The starting design is an 83-residue helical minibinder that rests its second and third helices against the target, a helix-turn-helix transcriptional regulator, or possibly one domain of it. All structures and binding outcomes here are computed predictions, and none has been measured in an assay.

Target sequence: MKLRLKEILNERHIEQKDLAAMTGLSTRTISELCNNKTKRYPSDALERIVLALEITDANELFEI

Starting design: QNVFEALLKSPFPALAQIVFLIALKYRERAEKEGKSRDEIRKFLKNFVVDDFGFSDEQAELLVDLVFSDKPEEYIEEFKKYRQ

The two are predicted to dock like this:
């Protein structure tokens, strides 16, 4: 299972630094999520991202 | 319903909605593969805790909602909550 965060940002024309500003997350955290560098998903970070991007569809956020 | 309301009070209610949808899809596939209910519940609880870092209590609530009488009806309820 992989995050599609990089694809979502590209599709919506959102830069990683802009998502960092929207969520209060560091650009490093966002880069690591975009590149699927973590096996365990940080719940607080994902909650902020899901709310900021108004994601309601699991298939939009995750490649299952 | 009180399990659903308890999930909405969790620290990560929007993420809980997403994980619930993943869990429903897993349950449907696992049942078609002939896995037992107990086997599916154990896997889902471990998945939510290990992969998403939910507490054991929050994982139990989520799995209970997945195995409720008509779990697919909560898909629209989650969407209404976020509006």
């Amino acid at each position: 299972m992989k995050l599609r965060l990089k694809e979502i940002l590209n599709e919506r024309h959102i830069e990683q630094k802009d998502l960092a500003a929207m969520t209060g997350l560091s650009t490093r955290t966002i880069s690591e999520l975009c590149n699927n560098k973590t096996k365990r998903y940080p719940s607080d970070a994902l909650e902020r991202i899901v709310l900021a991007l108004e994601i309601t569809d699991a298939n939009e956020l995750f490649e299952i | 319903q009180n399990v659903f309301e308890a999930l909405l009070k969790s620290p990560f209610p929007a993420l809980a909605q997403i994980v619930f949808l993943i869990a429903l899809k897993y349950r449907e596939r696992a049942e078609k593969e002939g896995k037992s209910r107990d086997e599916i519940r154990k896997f889902l609880k471990n998945f939510v805790v290990d992969d998403f870092g939910f507490s054991d209590e929050q994982a139990e609530l989520l799995v209970d909602l997945v195995f409720s009488d008509k779990p697919e009806e909560y898909i629209e309820e989650f969407k209404k909550y976020r509006q």

Binder Phe12, Ala14 and Leu15 lie along the target helix running from Ser43 to Leu51. Binder Ile18, Leu21 and Ile22 continue across a largely nonpolar patch that includes target Ala58 and Phe62. From helix 3, Phe47 and Phe52 meet target Met1, while Asp51 pairs its backbone with that of target Tyr41. Arg82 reaches the target backbone from helix 5.

Each variant is built on and compared with the reference, the best design so far, and its mutations are kept only if it becomes the new reference. Mutated positions always belong to the binder.

The first variant has phenylalanine in place of both Leu15 and Arg82. Leu15 packs against target Ser43 and Leu46, and Arg82 hydrogen-bonds to the backbone of target Val50 and Ile55. Following these mutations, predicted binding is much weaker. Phe15 keeps the leucine's contacts, but Phe82 only grazes target Leu51, and binder Phe52 loses its backbone hydrogen bond to target Ser43. Crowding at position 15 or the loss of arginine's hydrogen bonds could be responsible.

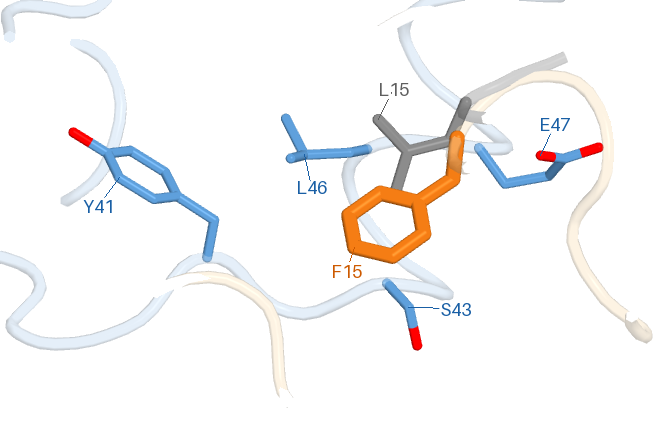
Phenylalanine in place of Leu15 near target Ser43, Leu46 and Glu47, with the old side chain gray, the new one orange and target residues blue. Each close-up shows one of several predicted models, with close polar atoms joined by dashes; the text follows the consensus of the predictions, so the two can differ.

The next variant has tyrosine in place of Phe12, a loop residue lying on target Ser43, Asp44 and Glu47, and asparagine in place of Asp51, the backbone partner of target Tyr41. Predicted engagement of the target wanes. Both new residues keep the old contacts, which leaves the decline unexplained, although removing a negative charge near target Arg40 may matter.

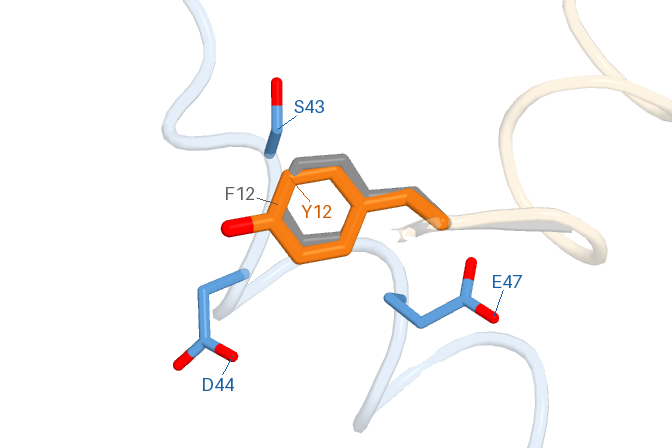
Tyrosine in place of Phe12, beside target Ser43, Asp44 and Glu47.

Glutamate in place of Ile18 alters a helix 2 residue that contacts target Val50, Ile55, Thr56, Ala58 and Phe62. Relative to the reference, it is predicted to strongly disfavor complex formation. Glu18 hydrogen-bonds to the backbone of target Ala58 but loses Thr56. That bond probably cannot repay the cost of stripping water from a carboxylate in such a nonpolar site.

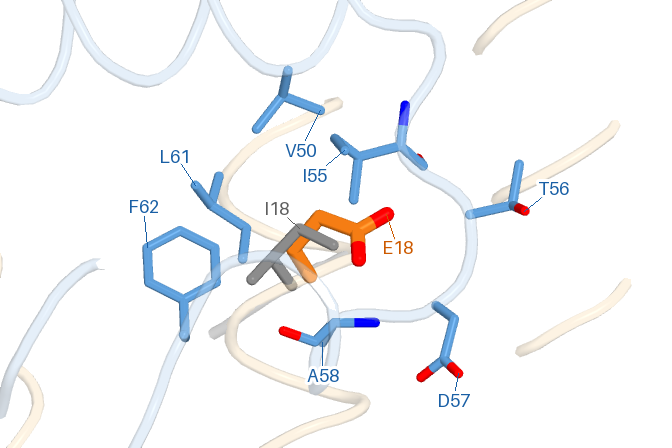
Glutamate in place of Ile18, among target Val50, Ile55, Ala58 and Phe62.

Histidine in place of Leu15, which sits on target Ser43 and Leu46, is combined with isoleucine in place of Phe47, which covers target Met1. The computed effect on binding is very unfavorable. His15 holds the leucine's contacts, but Ile47 makes no lasting contact, and binder Ile18 slips off target Ile55 and Thr56. Either the polar ring or the shorter reach at position 47 may loosen the nonpolar packing.

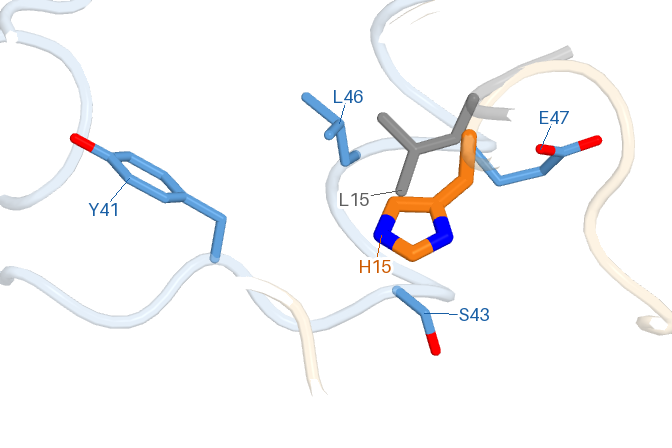
Histidine in place of Leu15, near target Ser43, Leu46 and Glu47.

Another variant has isoleucine in place of Phe12, beside target Ser43, Asp44 and Glu47, and leucine in place of Ile22, which touches target Met1 and Phe62. Incorporating the pair is expected to reduce affinity. Ile12 no longer reaches target Asp44, and Leu22 trades Met1 for Ala58. Both positions stay hydrophobic, so side-chain shape seems to matter at one or both.

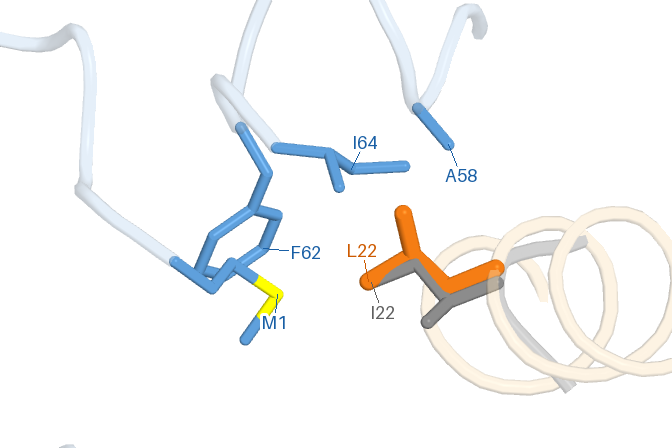
Leucine in place of Ile22, near target Met1, Ala58 and Phe62.

Serine in place of Leu15 changes the residue facing target Ser43 and Leu46, and asparagine in place of Lys25 changes one that only brushes target Asn59. If both are made, binding is predicted to be much poorer. The binder shifts: Ser15 misses target Leu46, Asn25 meets target Ala58, and binder Phe12 loses its hold on the target helix. Serine may be too small to seat this end of helix 2.

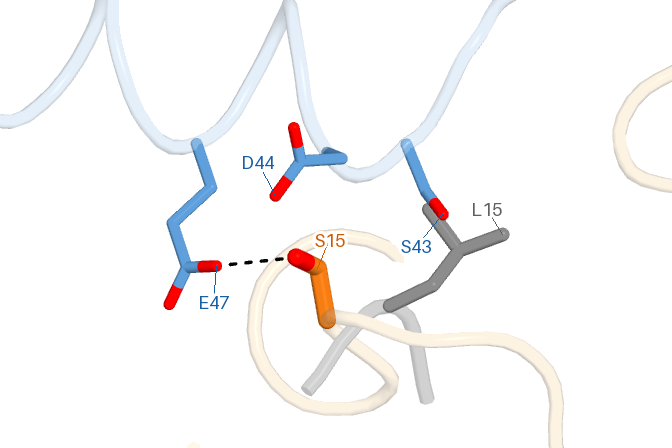
Serine in place of Leu15 near target Ser43, Asp44 and Glu47, with the old binder laid onto the new pose.

Aspartate in place of Glu39 shortens a helix 3 side chain that has no steady contact with the target. Following this mutation, the binder is predicted to bind much more strongly, and the variant becomes the reference. Asp39 also stays clear of the target, so the contacts do not explain the gain. An indirect effect on the binder's own structure is possible.

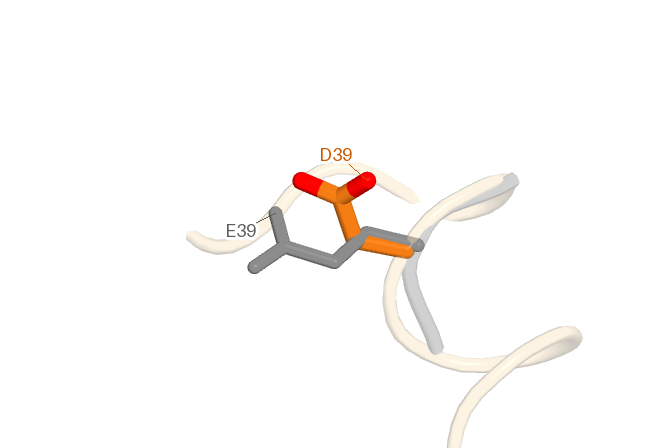
Aspartate in place of Glu39, with no target residue close enough to be drawn.

Serine in place of Gln1, which makes no stable target contact, is paired with tyrosine in place of Phe12, on target Ser43, Asp44 and Glu47. Predicted engagement intensifies, and both mutations join Asp39 in the reference. Ser1 remains off the interface, and Tyr12 keeps the phenylalanine's partners. A hydroxyl plausibly suits these polar neighbors, but neither mutation is isolated. The result does shift suspicion for the earlier Tyr12 variant's decline toward Asn51.

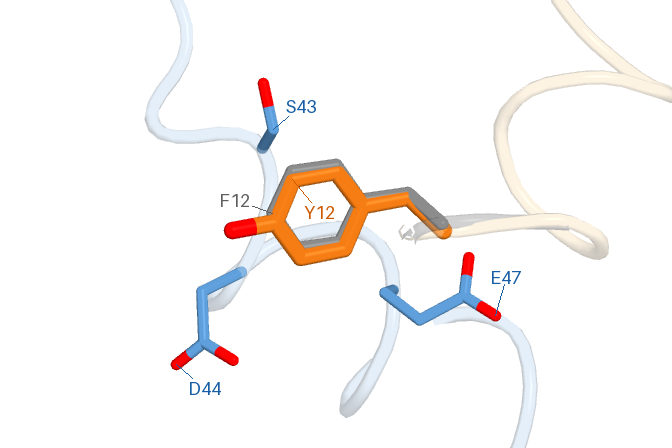
Tyrosine in place of Phe12, against target Ser43, Asp44 and Glu47.

Tyrosine in place of Ile18 returns to the patch formed by target Val50, Ile55, Thr56, Ala58 and Phe62. In the prediction, it heavily disfavors complex formation, and no reliable binding arrangement emerges. Taken with the glutamate result, this suggests that the site needs a compact, nonpolar side chain.

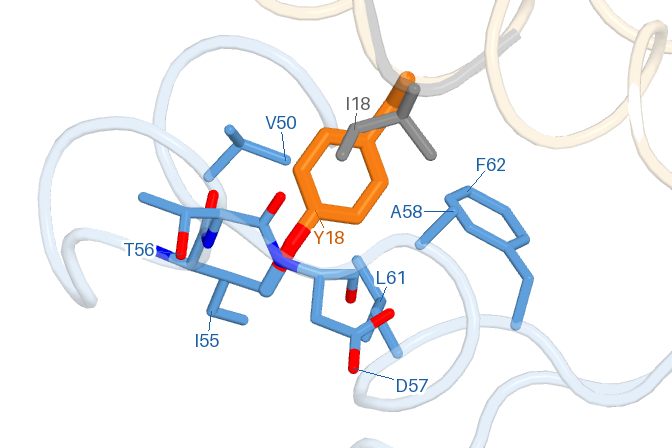
Tyrosine in place of Ile18, with target Val50, Ile55, Ala58 and Phe62.

Proline in place of Lys25 changes a helix 2 residue at the fringe of the interface, just reaching target Asn59. The modelled effect on binding is very unfavorable, and the binder cannot be placed with confidence. Proline lacks the backbone NH that a helix needs, so it probably distorts the helix carrying much of the interface.

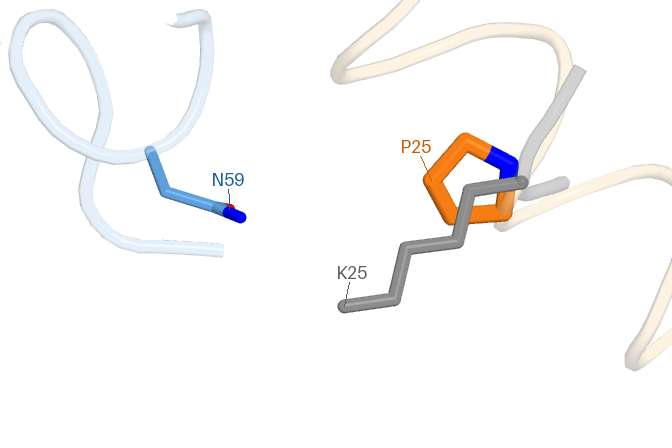
Proline in place of Lys25 near target Asn59, with the variant laid onto the earlier design's pose.

Glutamate in place of Asp50 lengthens a helix 3 residue whose backbone hydrogen-bonds to target Arg40. Incorporating it is expected to leave affinity about the same, and the reference keeps Asp50. Glu50 retains the backbone bond and adds a salt bridge with Arg40. Exposed ion pairs often gain little, because water competes for both charges, and that may apply here.

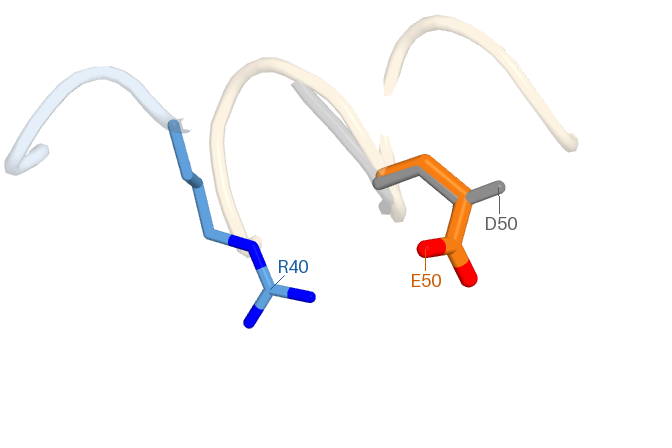
Glutamate in place of Asp50, beside target Arg40.

The next variant has tryptophan in place of Phe54, a loop residue skimming target Ser43, and methionine in place of Phe67, which lies off the interface in helix 4. If both are made, binding is predicted to be better, and this variant becomes the reference. Trp54 hydrogen-bonds to target Ser43, and binder Ile18 gains contact with target Asp57. The indole NH is a donor that phenylalanine lacks and a plausible source of the gain, though Met67 may contribute indirectly.

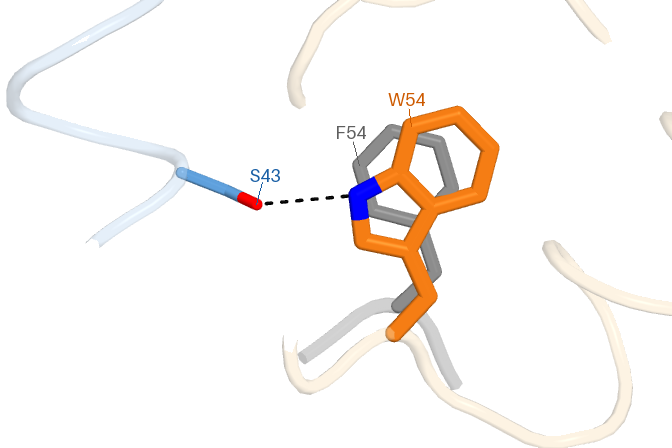
Tryptophan in place of Phe54, beside target Ser43.

Arginine in place of Ala14 is combined with proline in place of Phe52. Ala14 touches target Leu51 and bonds through its backbone to target Glu47, while Phe52 packs against target Met1, Tyr41 and Phe62 and bonds through its backbone to Ser43. Following these mutations, predicted binding is far weaker, with no dependable model of the complex. Arginine may be too large for its site, and proline removes both an aromatic ring and a backbone donor.

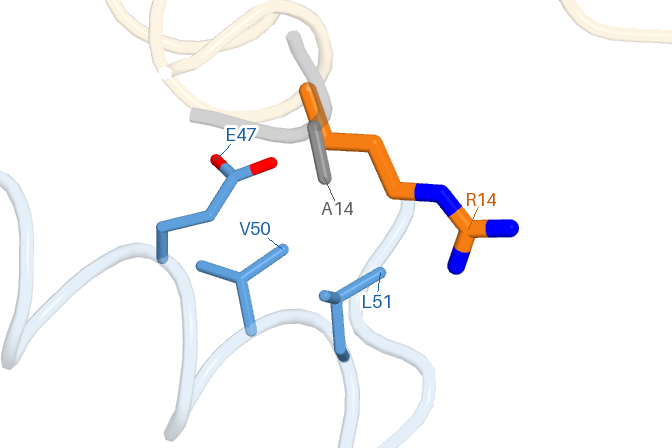
Arginine in place of Ala14, near target Glu47, Val50 and Leu51.

Threonine in place of Leu15, on target Ser43 and Leu46, accompanies glutamate in place of Gln17, which rests on target Thr56. Predicted engagement wanes sharply. Thr15 adds hydrogen bonds to target Glu47, but Glu17 hardly reaches Thr56, and binder Ile18 loses target Thr56 and Asp57. The added bonds may not compensate for leucine's nonpolar bulk, or Glu17 may be repelled by the acidic target loop.

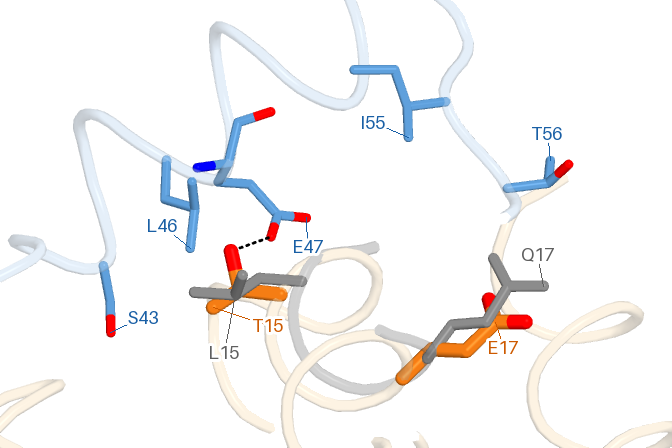
Threonine in place of Leu15 and glutamate in place of Gln17, near target Ser43, Leu46, Glu47 and Thr56.

Lysine in place of Ala14 tests on its own the position next to target Glu47 and Leu51. Relative to the reference, it is predicted to strongly disfavor complex formation. Lys14 packs against target Glu47, Val50 and Leu51 without forming a salt bridge, while binder Gln17 and Ile18 lose target Thr56. As may also be true of arginine, a long side chain here seems to push helix 2 out of position.

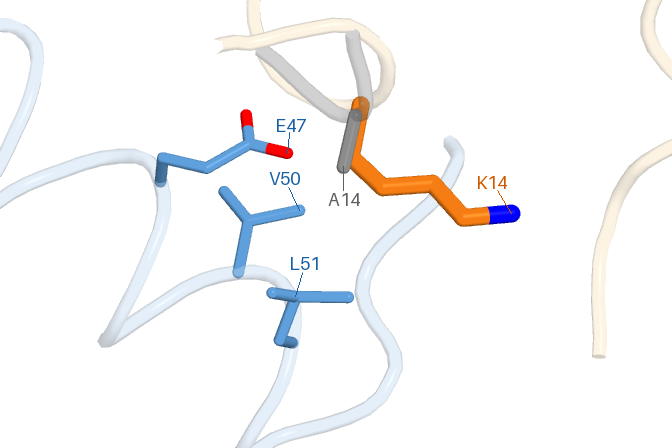
Lysine in place of Ala14, beside target Glu47, Val50 and Leu51.

Glutamate in place of Pro13 alters the start of helix 2, which lightly contacts target Glu47. The computed effect on binding is very unfavorable. Glu13 gains a backbone hydrogen bond to target Glu47, but binder Tyr12 loses that residue, and Gln17 and Ile18 lose target Thr56. Likely causes are repulsion between the glutamates and the loss of proline's rigidity.

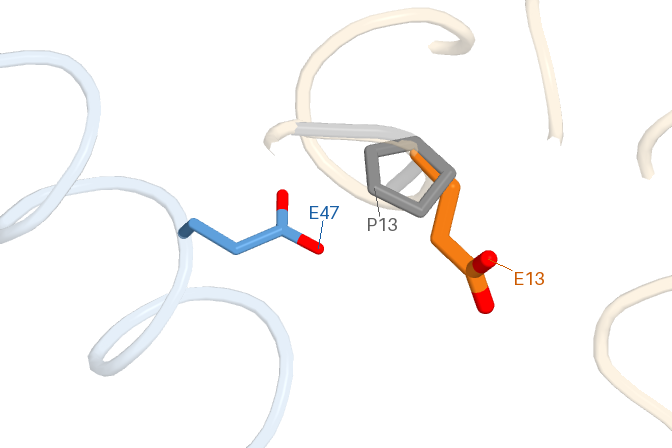
Glutamate in place of Pro13, near target Glu47.

Phenylalanine in place of Trp54, the hydrogen-bond partner of target Ser43, is paired with leucine in place of Arg82, which bonds to the backbone of target Val50 and Ile55 and touches Thr56. Incorporating both is expected to reduce affinity greatly. Phe54 merely rests against Ser43, and Leu82 has no lasting target contact. Hydrogen bonds disappear at both sites, and either loss could matter.

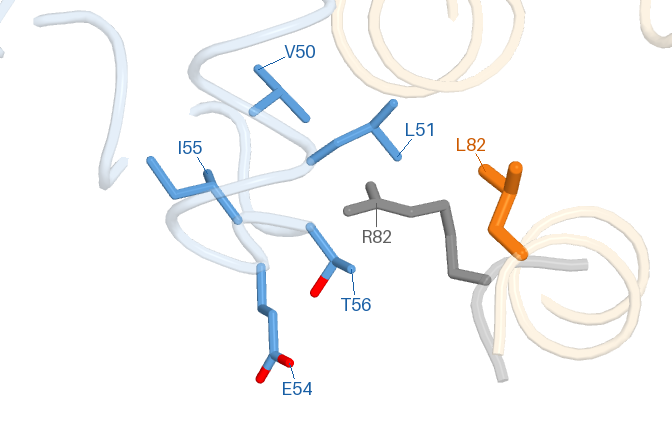
Leucine in place of Arg82, near target Val50, Ile55 and Thr56.

Glutamate in place of Ile18, in the patch around target Val50, Ala58 and Phe62, is next combined with lysine in place of Arg82, on target Val50, Ile55 and Thr56. If both are made, binding is predicted to be far poorer. Glu18 again bonds to the backbone of target Ala58, Lys82 makes no steady contact, and binder Phe52 and Trp54 lose their bonds to target Ser43. Glu18 was already damaging alone, so the cost of Lys82 is unclear, but positive charge by itself does not preserve arginine's contacts here.

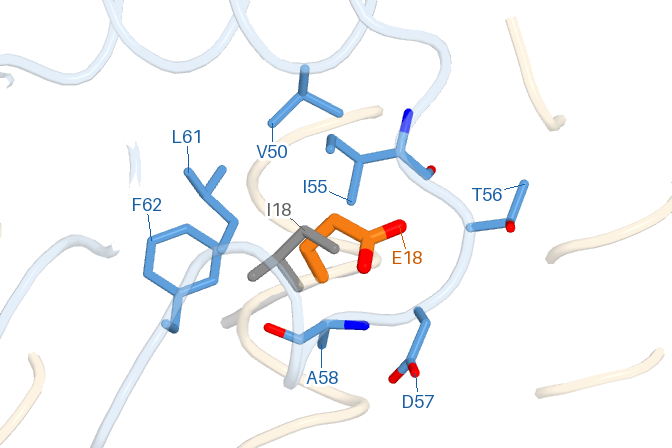
Glutamate in place of Ile18, surrounded by target Val50, Ile55, Ala58 and Phe62.

Leucine in place of Gln17, on target Thr56, is joined by asparagine in place of Asp51, paired with the backbone of target Tyr41. Following these mutations, predicted binding is weaker. Both keep their contacts and Asn51 also packs against Tyr41, though binder Arg82 loses target Thr56. Both variants carrying Asn51 decline, which hints that the charge of Asp51 is useful, but the mutation is never tested alone.

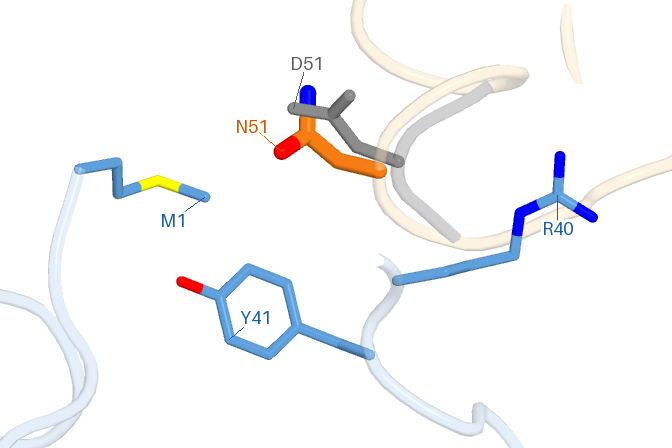
Asparagine in place of Asp51, near target Met1, Arg40 and Tyr41.

The best design overall carries Ser1, Tyr12, Asp39, Trp54 and Met67. It is predicted to bind far better than the starting design, and its interface is modelled with confidence.

Final design: SNVFEALLKSPYPALAQIVFLIALKYRERAEKEGKSRDDIRKFLKNFVVDDFGWSDEQAELLVDLVMSDKPEEYIEEFKKYRQ

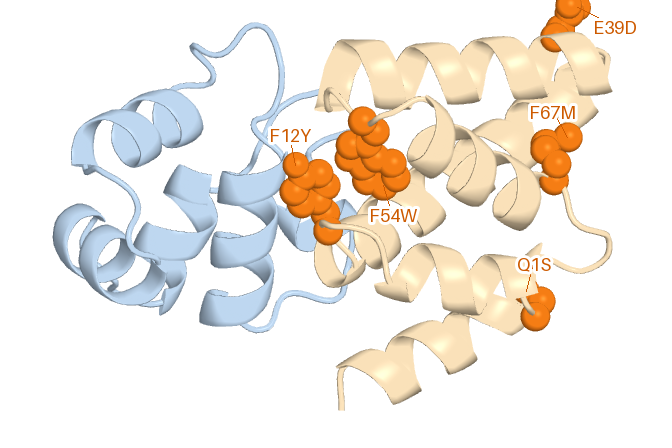
The whole final complex, with the target pale blue, the binder pale orange and the side chains that differ from the start as orange spheres.

For this target, the predictions favor an unbroken helix 2 with closely fitting nonpolar side chains. The clearest evidence, from single mutations, supports Ile18 against target Val50, Ile55, Ala58 and Phe62, a small Ala14 beside target Leu51, and Pro13 at the start of the helix. Paired mutations suggest keeping Leu15 on target Leu46, Ile22 on target Phe62, and Phe47 and Phe52 on target Met1.

Around that core, the predictions favor an aromatic ring at position 12, Trp54 as a donor to target Ser43, Asp51 beside target Tyr41, and Arg82 bonding to the target backbone, all inferred from paired mutations. Either aspartate or glutamate serves at position 50, and Asp39 helps for reasons the contacts do not reveal. The predictions disfavor charge or a large ring at position 18, long side chains at 14, glutamate at 13, proline in mid-helix, and new hydrogen bonds gained at the expense of nonpolar packing.